The target is an ASCH domain-containing protein, with this sequence: MIPQIPLKYRDAERWSFGDTESSADELAKRVIAGTKTATCSNLDDDPEPEPGEIFVVVDGRNNPVCAVQLTEVKQVPFDQVTEQHAWEEGEGDRTLAYWRAEHQRFFEEYEMFEPTMPLLLMKFRMIEKF

The binder is a nanobody, numbered sequentially along its chain, which starts as: QVQLAESGGGLVQPGGSLRLSCSASGGIVPPYRMGWYRQAPGKQRELVASIRIGGIISTNYADSVKGRFTISRDNVEKRVYLEMNNLKPEDTAVYYCNAARSKEEYWGQGTQVTVSS

In silico complex, binder last:
């Protein structure tokens, strides 16, 4: 049976972590396992999400896998991101070195990267597994 | 210079489905945001759906299309699709692909979607 989004989450914004099918699958599993409880994004002109807002995490084939609720939002320059945040993002070996290398590669690909670029750091908790 | 090419528009009956496609070419740097807008006669252009890349990949939809339309992206080809299901006459419009790269925004020429009973 293909998983479906419960009705109360139908309008929630979808989040996919990673830029490949396999990374999106892996990181979605880490959310469900409790290993990944944070993420980050670049800033833009759109309004920032607020604590309490709900998102639906999708896997690499856009299948919804869980709902998460935002608990904390903070702006932090890229070069000021901490080991604790890298651990909470739960990616790779969960080290700051891995986090910086992978995120610099990502932002450079899209011509966004500056060492002092502001990031939106977001903490969340899973509220429902599908 | 980024060039956008839309395809997949056409005439369909109410309740029908169409799939729009947009490709971005003409640059090494991929767009970090791609999406679909539409403009009906006598109305302003409105966002239909978007995919944004910024540390996470997120999608957004206009309220009028939620549950009926799905945006997706081919990560290898940097192409986006709009799957439109349960189409209604009010979905009739010219649909435009939009992309953003660096500080510039690009638009396609548009493709007509007509939902006629």
């Amino acid at each position: 049976m293909i998983p479906q989004i419960p009705l109360k989450y139908r309008d929630a914004e979808r989040w996919s972590f990673g830029d490949t099918e396999s990374s999106a699958d892996e990181l979605a599993k880490r959310v469900i396992a409790g290993t990944k409880t944070a993420t980050c994004s670049n800033l833009d002109d759109d309004p920032e999400p607020e604590p309490g807002e709900i998102f639906v995490v999708v896997d690499g084939r856009n299948n919804p896998v869980c709902a998460v609720q935002l608990t904390e939002v903070k702006q932090v320059p890229f070069d000021q991101v901490t080991e604790q945040h890298a651990w909470e993002e739960g990616e790779g070996d969960r080290t700051l070195a891995y986090w910086r290398a992978e995120h610099q590669r990502f932002f450079e690909e899209y011509e966004m990267f500056e060492p002092t670029m502001p990031l939106l750091l977001m903490k969340f908790r899973m509220i429902e597994k599908f | 210079q980024v060039q956008l090419a839309e395809s997949g528009g056409g005439l369909v009956q109410p309740g029908g489905s169409l799939r729009l496609s947009c490709s971005a070419s003409g640059g090494i740097v991929p767009p970090y945001r791609m999406g679909w807008y539409r403009q009906a006669p006598g109305k302003q252009r409105e966002l239909v759906a978007s995919i944004r890349i910024g540390g996470i990949i997120s999608t957004n939809y206009a309220d009028s299309v939620k549950g009926r339309f799905t945006i997706s992206r081919d990560n290898v080809e940097k192409r986006v699709y709009l799957e439109m299901n349960n189409l209604k006459p009010e979905d009739t419009a010219v649909y435009y692909c939009n992309a953003a790269r660096s500080k510039e925004e690009y638009w396609g020429q548009g493709t007509q979607v007509t939902v006629s009973s």

The site on the target includes a strand from Arg14 to Ser16, another from Thr39 to Ser41, an acidic loop holding Asp44 and Asp46, and a helix bearing Phe106, Phe107 and Tyr110. All structures and binding effects here are computed, not measured, and may be mistaken. Swapped residues always belong to the nanobody, and the partners they touch belong to the target.

Design 1 makes the swaps Pro30→Trp, Ile53→Gly and Ser58→Tyr. In the starting baseline, Pro30 in CDR1 rests on Tyr110, while in CDR2 Ile53 lies against Phe106 and Tyr110 and Ser58 hydrogen-bonds to Glu13. The result is a poorer predicted binder and is not kept. It cannot be placed reliably on the target, so contacts offer no explanation.

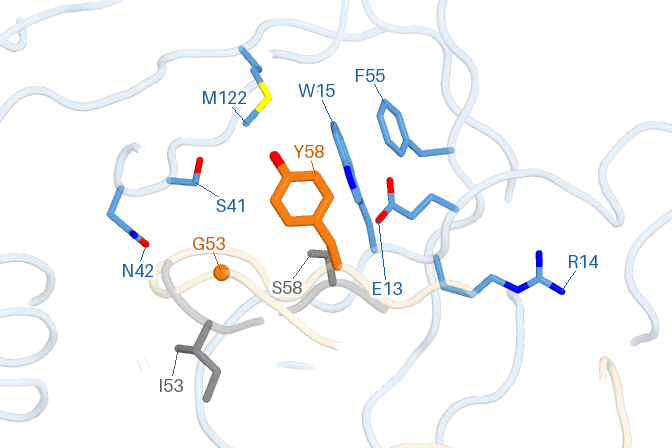
Ser58→Tyr and Ile53→Gly, with old side chains gray, new ones orange and target residues, including Glu13, Trp15 and Asn42, blue. Dashes in these pictures mark polar contacts in a single prediction; the text goes by what most predictions agree on, which may be fewer bonds.

Design 2 combines Tyr32→Leu, Gly54→Arg and Gly55→Val. Tyr32 in CDR1 touches Tyr110 and Met112. In CDR2, the Gly54 backbone hydrogen-bonds to Ser41 and Asn42, and Gly55 only grazes residues 39–42, Phe106 and Phe107. This is a better predicted binder, and all three swaps enter the baseline. Leu32 keeps both partners, Arg54 forms a salt bridge with Asp44 as the nanobody's Arg52 loses its own, and Val55 nestles among Cys40, Ser41, Phe106 and Phe107. Filling that largely nonpolar space plausibly helps, though no swap is tested alone.

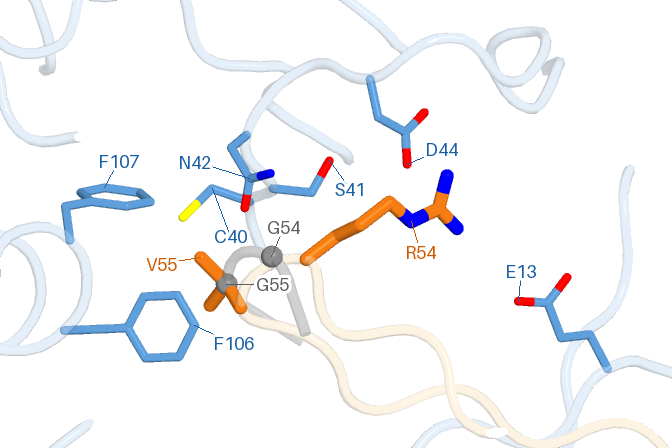
Gly55→Val and Gly54→Arg beside target Cys40, Asp44, Phe106 and Phe107.

Design 3 carries Leu32→Lys, Arg52→Tyr and Arg54→Phe. Leu32 sits against Tyr110 and Met112, Arg52 in CDR2 pairs with Glu13 and Asp46, and Arg54 pairs with Asp44. A far poorer predicted binder results, and the baseline stands. No dependable bound arrangement emerges, but removing two positive charges from an acidic surface may contribute.

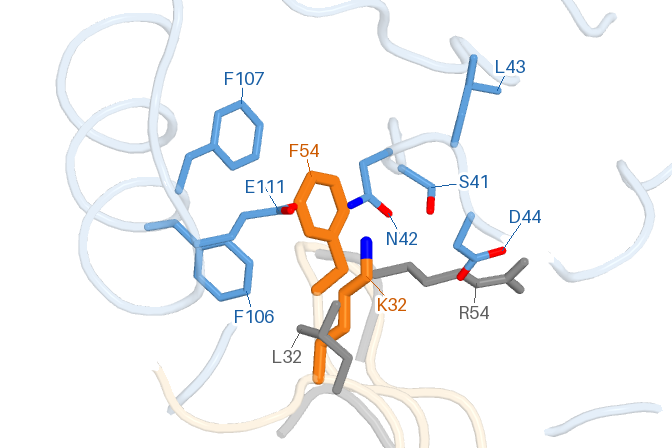
Arg54→Phe and Leu32→Lys with target Asp44, Phe107 and Glu111.

Design 4 alters CDR2 with Arg54→Leu, Ile57→Tyr and Ser58→Lys. Arg54 pairs with Asp44, Ile57 shares a backbone hydrogen bond with Ser16, and Ser58 bonds to Glu13. The swaps give a better predicted binder, which becomes the baseline. Leu54 lies against Asn42 and Asp44, Tyr57 keeps the backbone bond while covering Gly18 and Asp19, and Lys58 runs along Glu13 and Trp15. In the nanobody, Arg52 regains Asp44 and Asn60 gains a hydrogen bond to Glu13. Broader packing and less competition between arginines could both contribute.

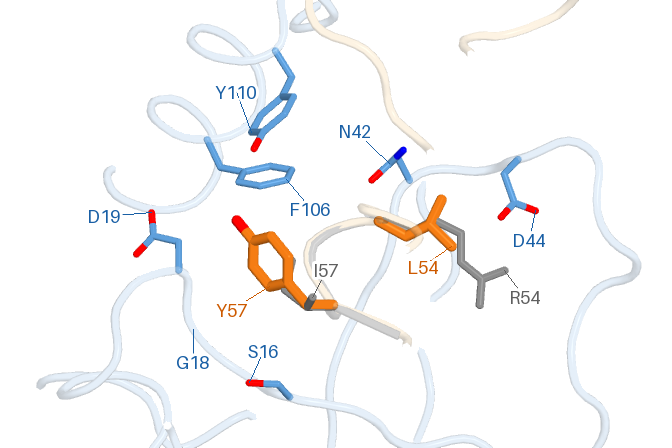
Ile57→Tyr and Arg54→Leu near target Gly18, Asp19, Asn42 and Asp44.

Design 5 introduces Pro30→Arg, Leu32→Phe and Tyr57→Arg. Pro30 touches Tyr110 and Glu111, Leu32 touches Tyr110 and Met112, and Tyr57 covers Gly18 and Asp19. It is a far poorer predicted binder and is dropped. Arg30 keeps only Tyr110, Phe32 scarcely reaches its partners, and Arg57 retains just the Ser16 backbone bond. The nanobody's Ile53 also leaves Phe106, so looser packing is a likely cause.

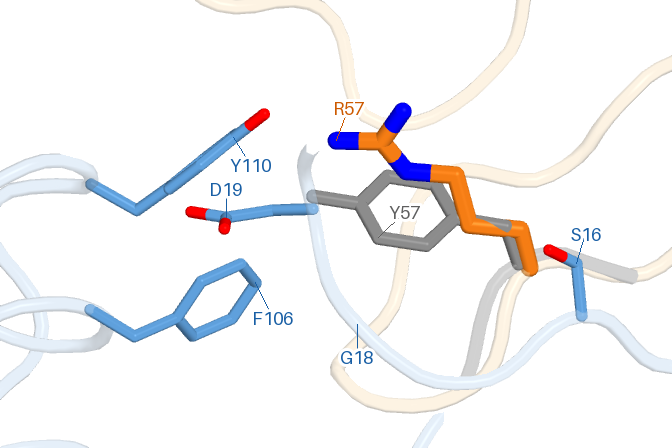
Tyr57→Arg beside target Ser16, Gly18 and Asp19.

In design 6, the swaps are Arg33→Ala, Arg52→Lys and Tyr57→Trp. Arg33 in CDR1 pairs with Asp46, Arg52 bridges Glu13, Asp44 and Asp46, and Tyr57 lies over Gly18 and Asp19. The baseline stays, as this is a far poorer predicted binder. Ala33 has no lasting contact, Lys52 holds only Asp46, and Trp57 loses Gly18. Lysine preserves the charge but probably cannot span several carboxylates as arginine's broad guanidinium group does.

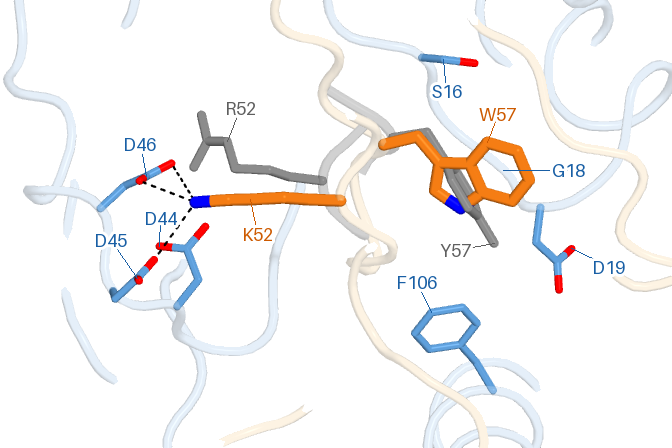
Tyr57→Trp and Arg52→Lys with target Gly18, Asp19, Asp44 and Asp46.

Design 7 brings Arg52→Asn, Val55→His and Thr59→Lys. Arg52 holds its three acidic partners, Val55 sits between strand and helix, and Thr59 in CDR2 bonds backbone to backbone with Arg14. Together the swaps make a much poorer predicted binder, and none is kept. His55 gains a hydrogen bond to His103 and Lys59 one to Asn62, but Asn52 hardly reaches the acidic loop. The new bonds apparently cannot offset the lost salt bridges and packing.

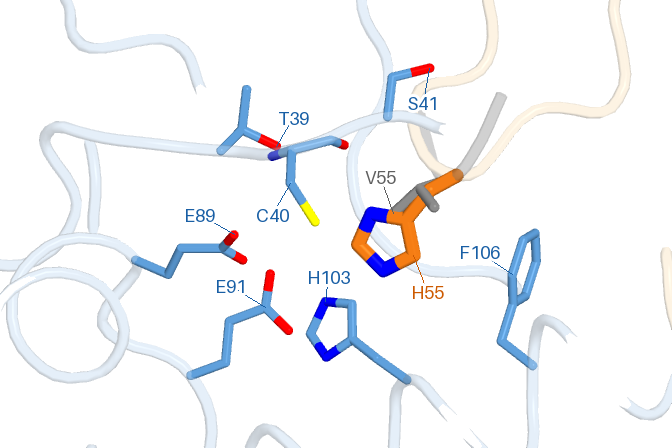
Val55→His among target Cys40, His103 and Phe106.

Design 8 has Val29→Tyr, Val55→Phe and Ile56→Met. Val29 in CDR1 brushes Glu111, Val55 contacts Cys40, Ser41, Phe106 and Phe107, and Ile56 in CDR2 rests on Trp15, Phe17 and Thr39. This design is set aside as a far poorer predicted binder. Tyr29 meets Glu109, Phe55 leaves Cys40 and Ser41 for His103 and Gly18, and Met56 trades Thr39 for Met122. The nanobody shifts and its Arg52 loses Glu13 and Asp46, perhaps because a phenyl ring overfills the valine's space.

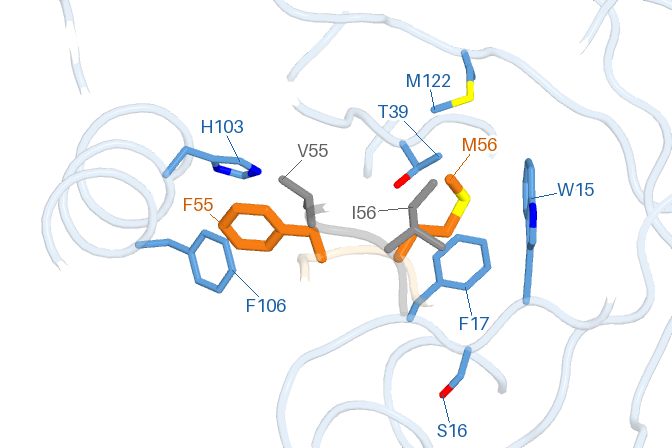
Val55→Phe and Ile56→Met near target Trp15, Phe17, His103 and Met122.

Design 9 applies Pro30→Arg, Leu54→Ile and Lys58→Asn. Pro30 contacts Tyr110 and Glu111, Leu54 contacts Asn42 and Asp44, and Lys58 contacts Glu13 and Trp15. The outcome is a far poorer predicted binder, leaving the baseline unchanged. Its placement is too uncertain for contacts to explain why.

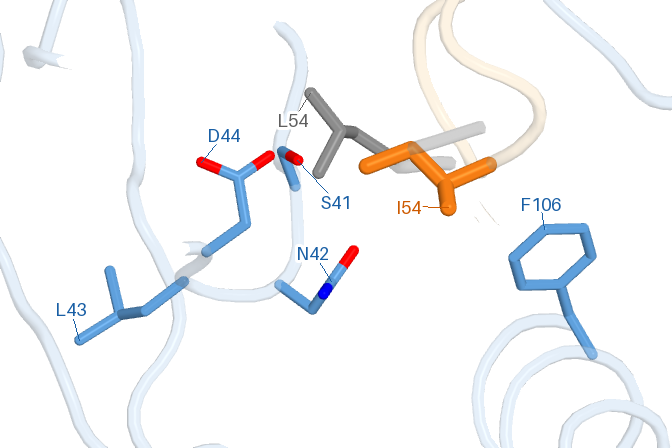
Leu54→Ile beside target Asn42, Leu43 and Asp44.

Design 10 joins Arg52→Asn, Ile56→Met and Tyr57→Ile. Arg52 bridges three carboxylates, Ile56 touches Trp15, Phe17 and Thr39, and Tyr57 covers Gly18 and Asp19. It proves a much poorer predicted binder and is discarded. Met56 keeps those partners and adds Ser41, but Asn52 makes no salt bridges and Ile57 keeps only the backbone bond. These losses seem the likelier cause.

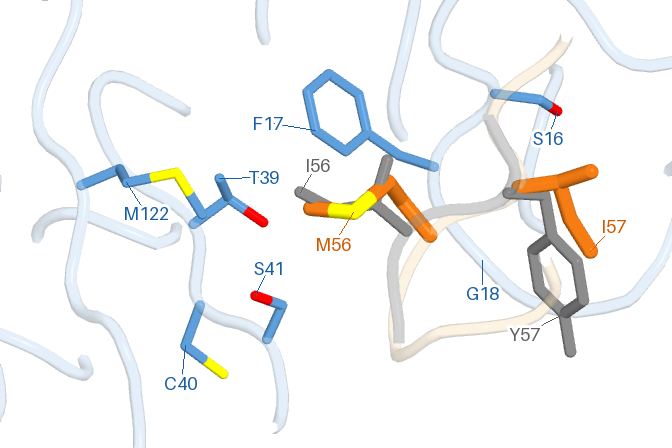
Ile56→Met and Tyr57→Ile with target Ser16, Phe17, Thr39 and Ser41.

Design 11 contains Val29→Gly, Arg52→Ser and Val55→Pro. Val29 skims Glu111, Arg52 engages the acidic cluster, and Val55 supplements its packing with a backbone hydrogen bond to Asn42. Against the baseline, which remains, this is a far poorer predicted binder. Gly29 and Ser52 make no persistent contact. Pro55 preserves the packing but, lacking an amide hydrogen, loses the bond, which probably compounds the missing salt bridges.

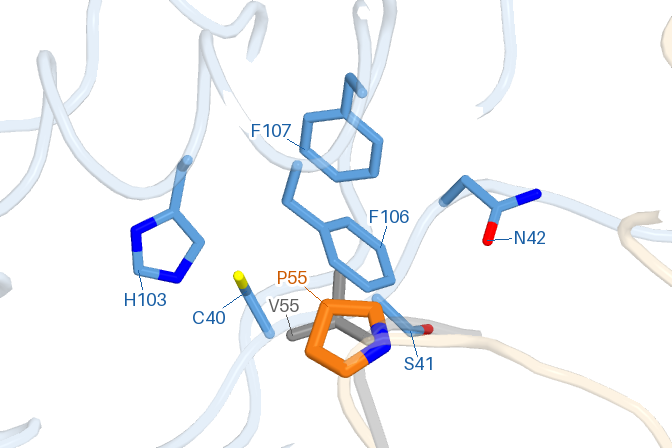
Val55→Pro among target Cys40, Ser41, Asn42 and Phe106.

Design 12 makes the swaps Val55→Tyr, Ile56→Leu and Arg101→Lys. Val55 lies between strand and helix, Ile56 rests on Trp15, Phe17 and Thr39, and Arg101 in CDR3 bonds to the Tyr110 backbone. A far poorer predicted binder emerges and is not retained. Leu56 keeps the same partners and Lys101 disengages. Tyr55 bonds to Glu91 but leaves Cys40, Ser41 and Asn42, again suggesting that a large ring fits badly here.

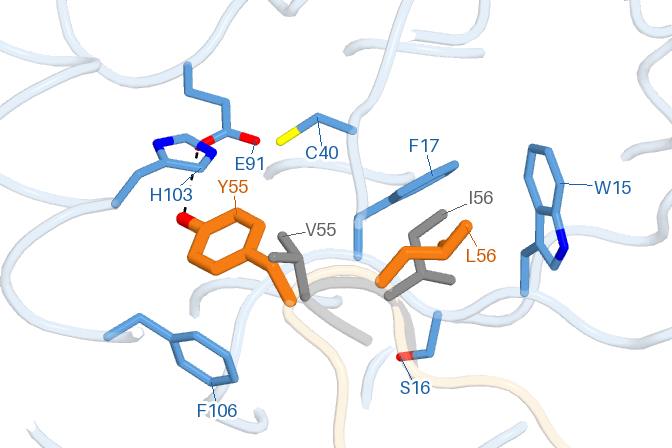
Val55→Tyr and Ile56→Leu near target Trp15, Phe17, Glu91 and His103.

Design 13 combines Arg33→Tyr, Leu54→Tyr and Arg101→Lys. Arg33 pairs with Asp46, Leu54 touches Asn42 and Asp44, and Arg101 bonds to Tyr110. These swaps yield a much poorer predicted binder, so the baseline holds. Tyr54 keeps the leucine's partners, but Tyr33 and Lys101 have none that persist. The nanobody's Lys58 pairs with Asp44 in place of Arg52, and backbone bonds to target Asn42 and Arg14 vanish, so the cost may be spread across the interface.

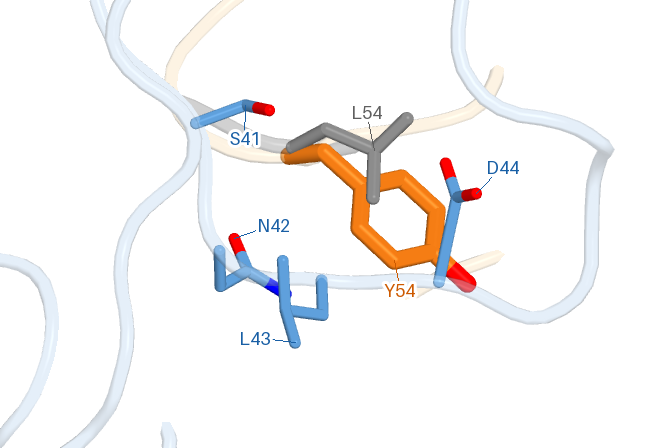
Leu54→Tyr beside target Ser41, Asn42 and Asp44.

Design 14 carries Arg52→Asn, Lys58→Met and Thr59→Trp. Arg52 bridges the acidic cluster, Lys58 lies along Glu13 and Trp15, and Thr59 bonds to Arg14. It is a far poorer predicted binder and goes no further. Trp59 adds packing against Arg14 and Asn62, but Met58 keeps only Trp15 and Asn52 merely hydrogen-bonds to Asp44. Losing two positive charges probably outweighs the added surface.

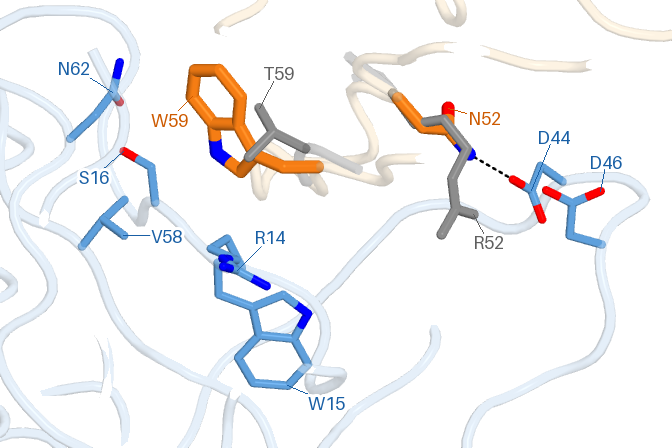
Thr59→Trp and Arg52→Asn with target Arg14, Asp44, Asp46 and Asn62.

Design 15 introduces Leu32→Gln, Ile53→Val and Tyr57→Trp. Leu32 touches Tyr110 and Met112, Ile53 touches Phe106 and Tyr110, and Tyr57 covers Gly18 and Asp19. The result, a far poorer predicted binder, is not kept. Val53 retains both partners and Trp57 hydrogen-bonds to the Gly18 backbone, but Gln32 loses Tyr110 and the nanobody's Asn60 loses Glu13. A polar group may suit the aromatic helix poorly, though these modest changes do not fully explain so large a drop.

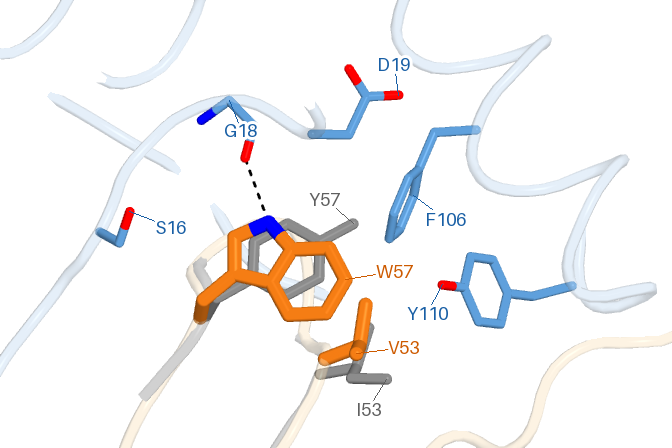
Tyr57→Trp and Ile53→Val near target Gly18, Asp19, Phe106 and Tyr110.

The best overall is design 4, carrying Tyr32→Leu, Gly54→Leu, Gly55→Val, Ile57→Tyr and Ser58→Lys. It is a far better predicted binder than the start, with an interface modelled at moderate confidence. Its sequence is: QVQLAESGGGLVQPGGSLRLSCSASGGIVPPLRMGWYRQAPGKQRELVASIRILVIYKTNYADSVKGRFTISRDNVEKRVYLEMNNLKPEDTAVYYCNAARSKEEYWGQGTQVTVSS

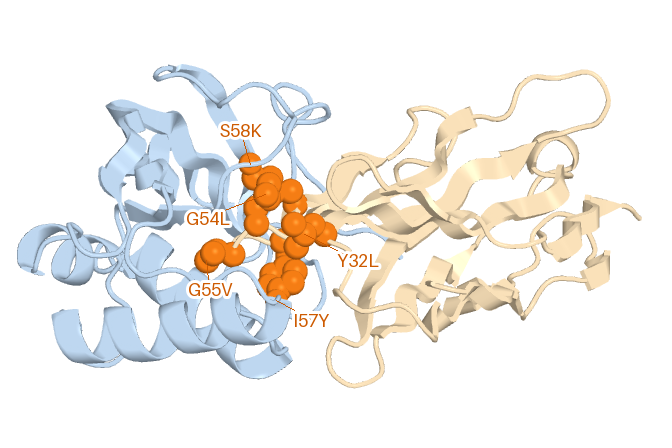
The final complex, with the target pale blue, the nanobody pale orange and side chains that differ from the start as orange spheres.

Because swaps always come in groups, preferences at single positions are inferences. The predictions favor an interface carried by CDR2, with the backbone at positions 57 and 59 bonded to target Ser16 and Arg14. They favor a compact nonpolar valine at 55, isoleucines at 53 and 56 against the target's aromatic residues, leucine at 54, tyrosine at 57 and lysine at 58. The acidic patch appears to want arginines at nanobody positions 52 and 33, while the area around target Tyr110 suits nonpolar Pro30 and Leu32 and a hydrogen bond from Arg101. The predictions disfavor replacing Arg52, even with lysine, putting an aromatic ring or proline at 55, placing polar groups at 32, and trading the central salt bridges for peripheral contacts.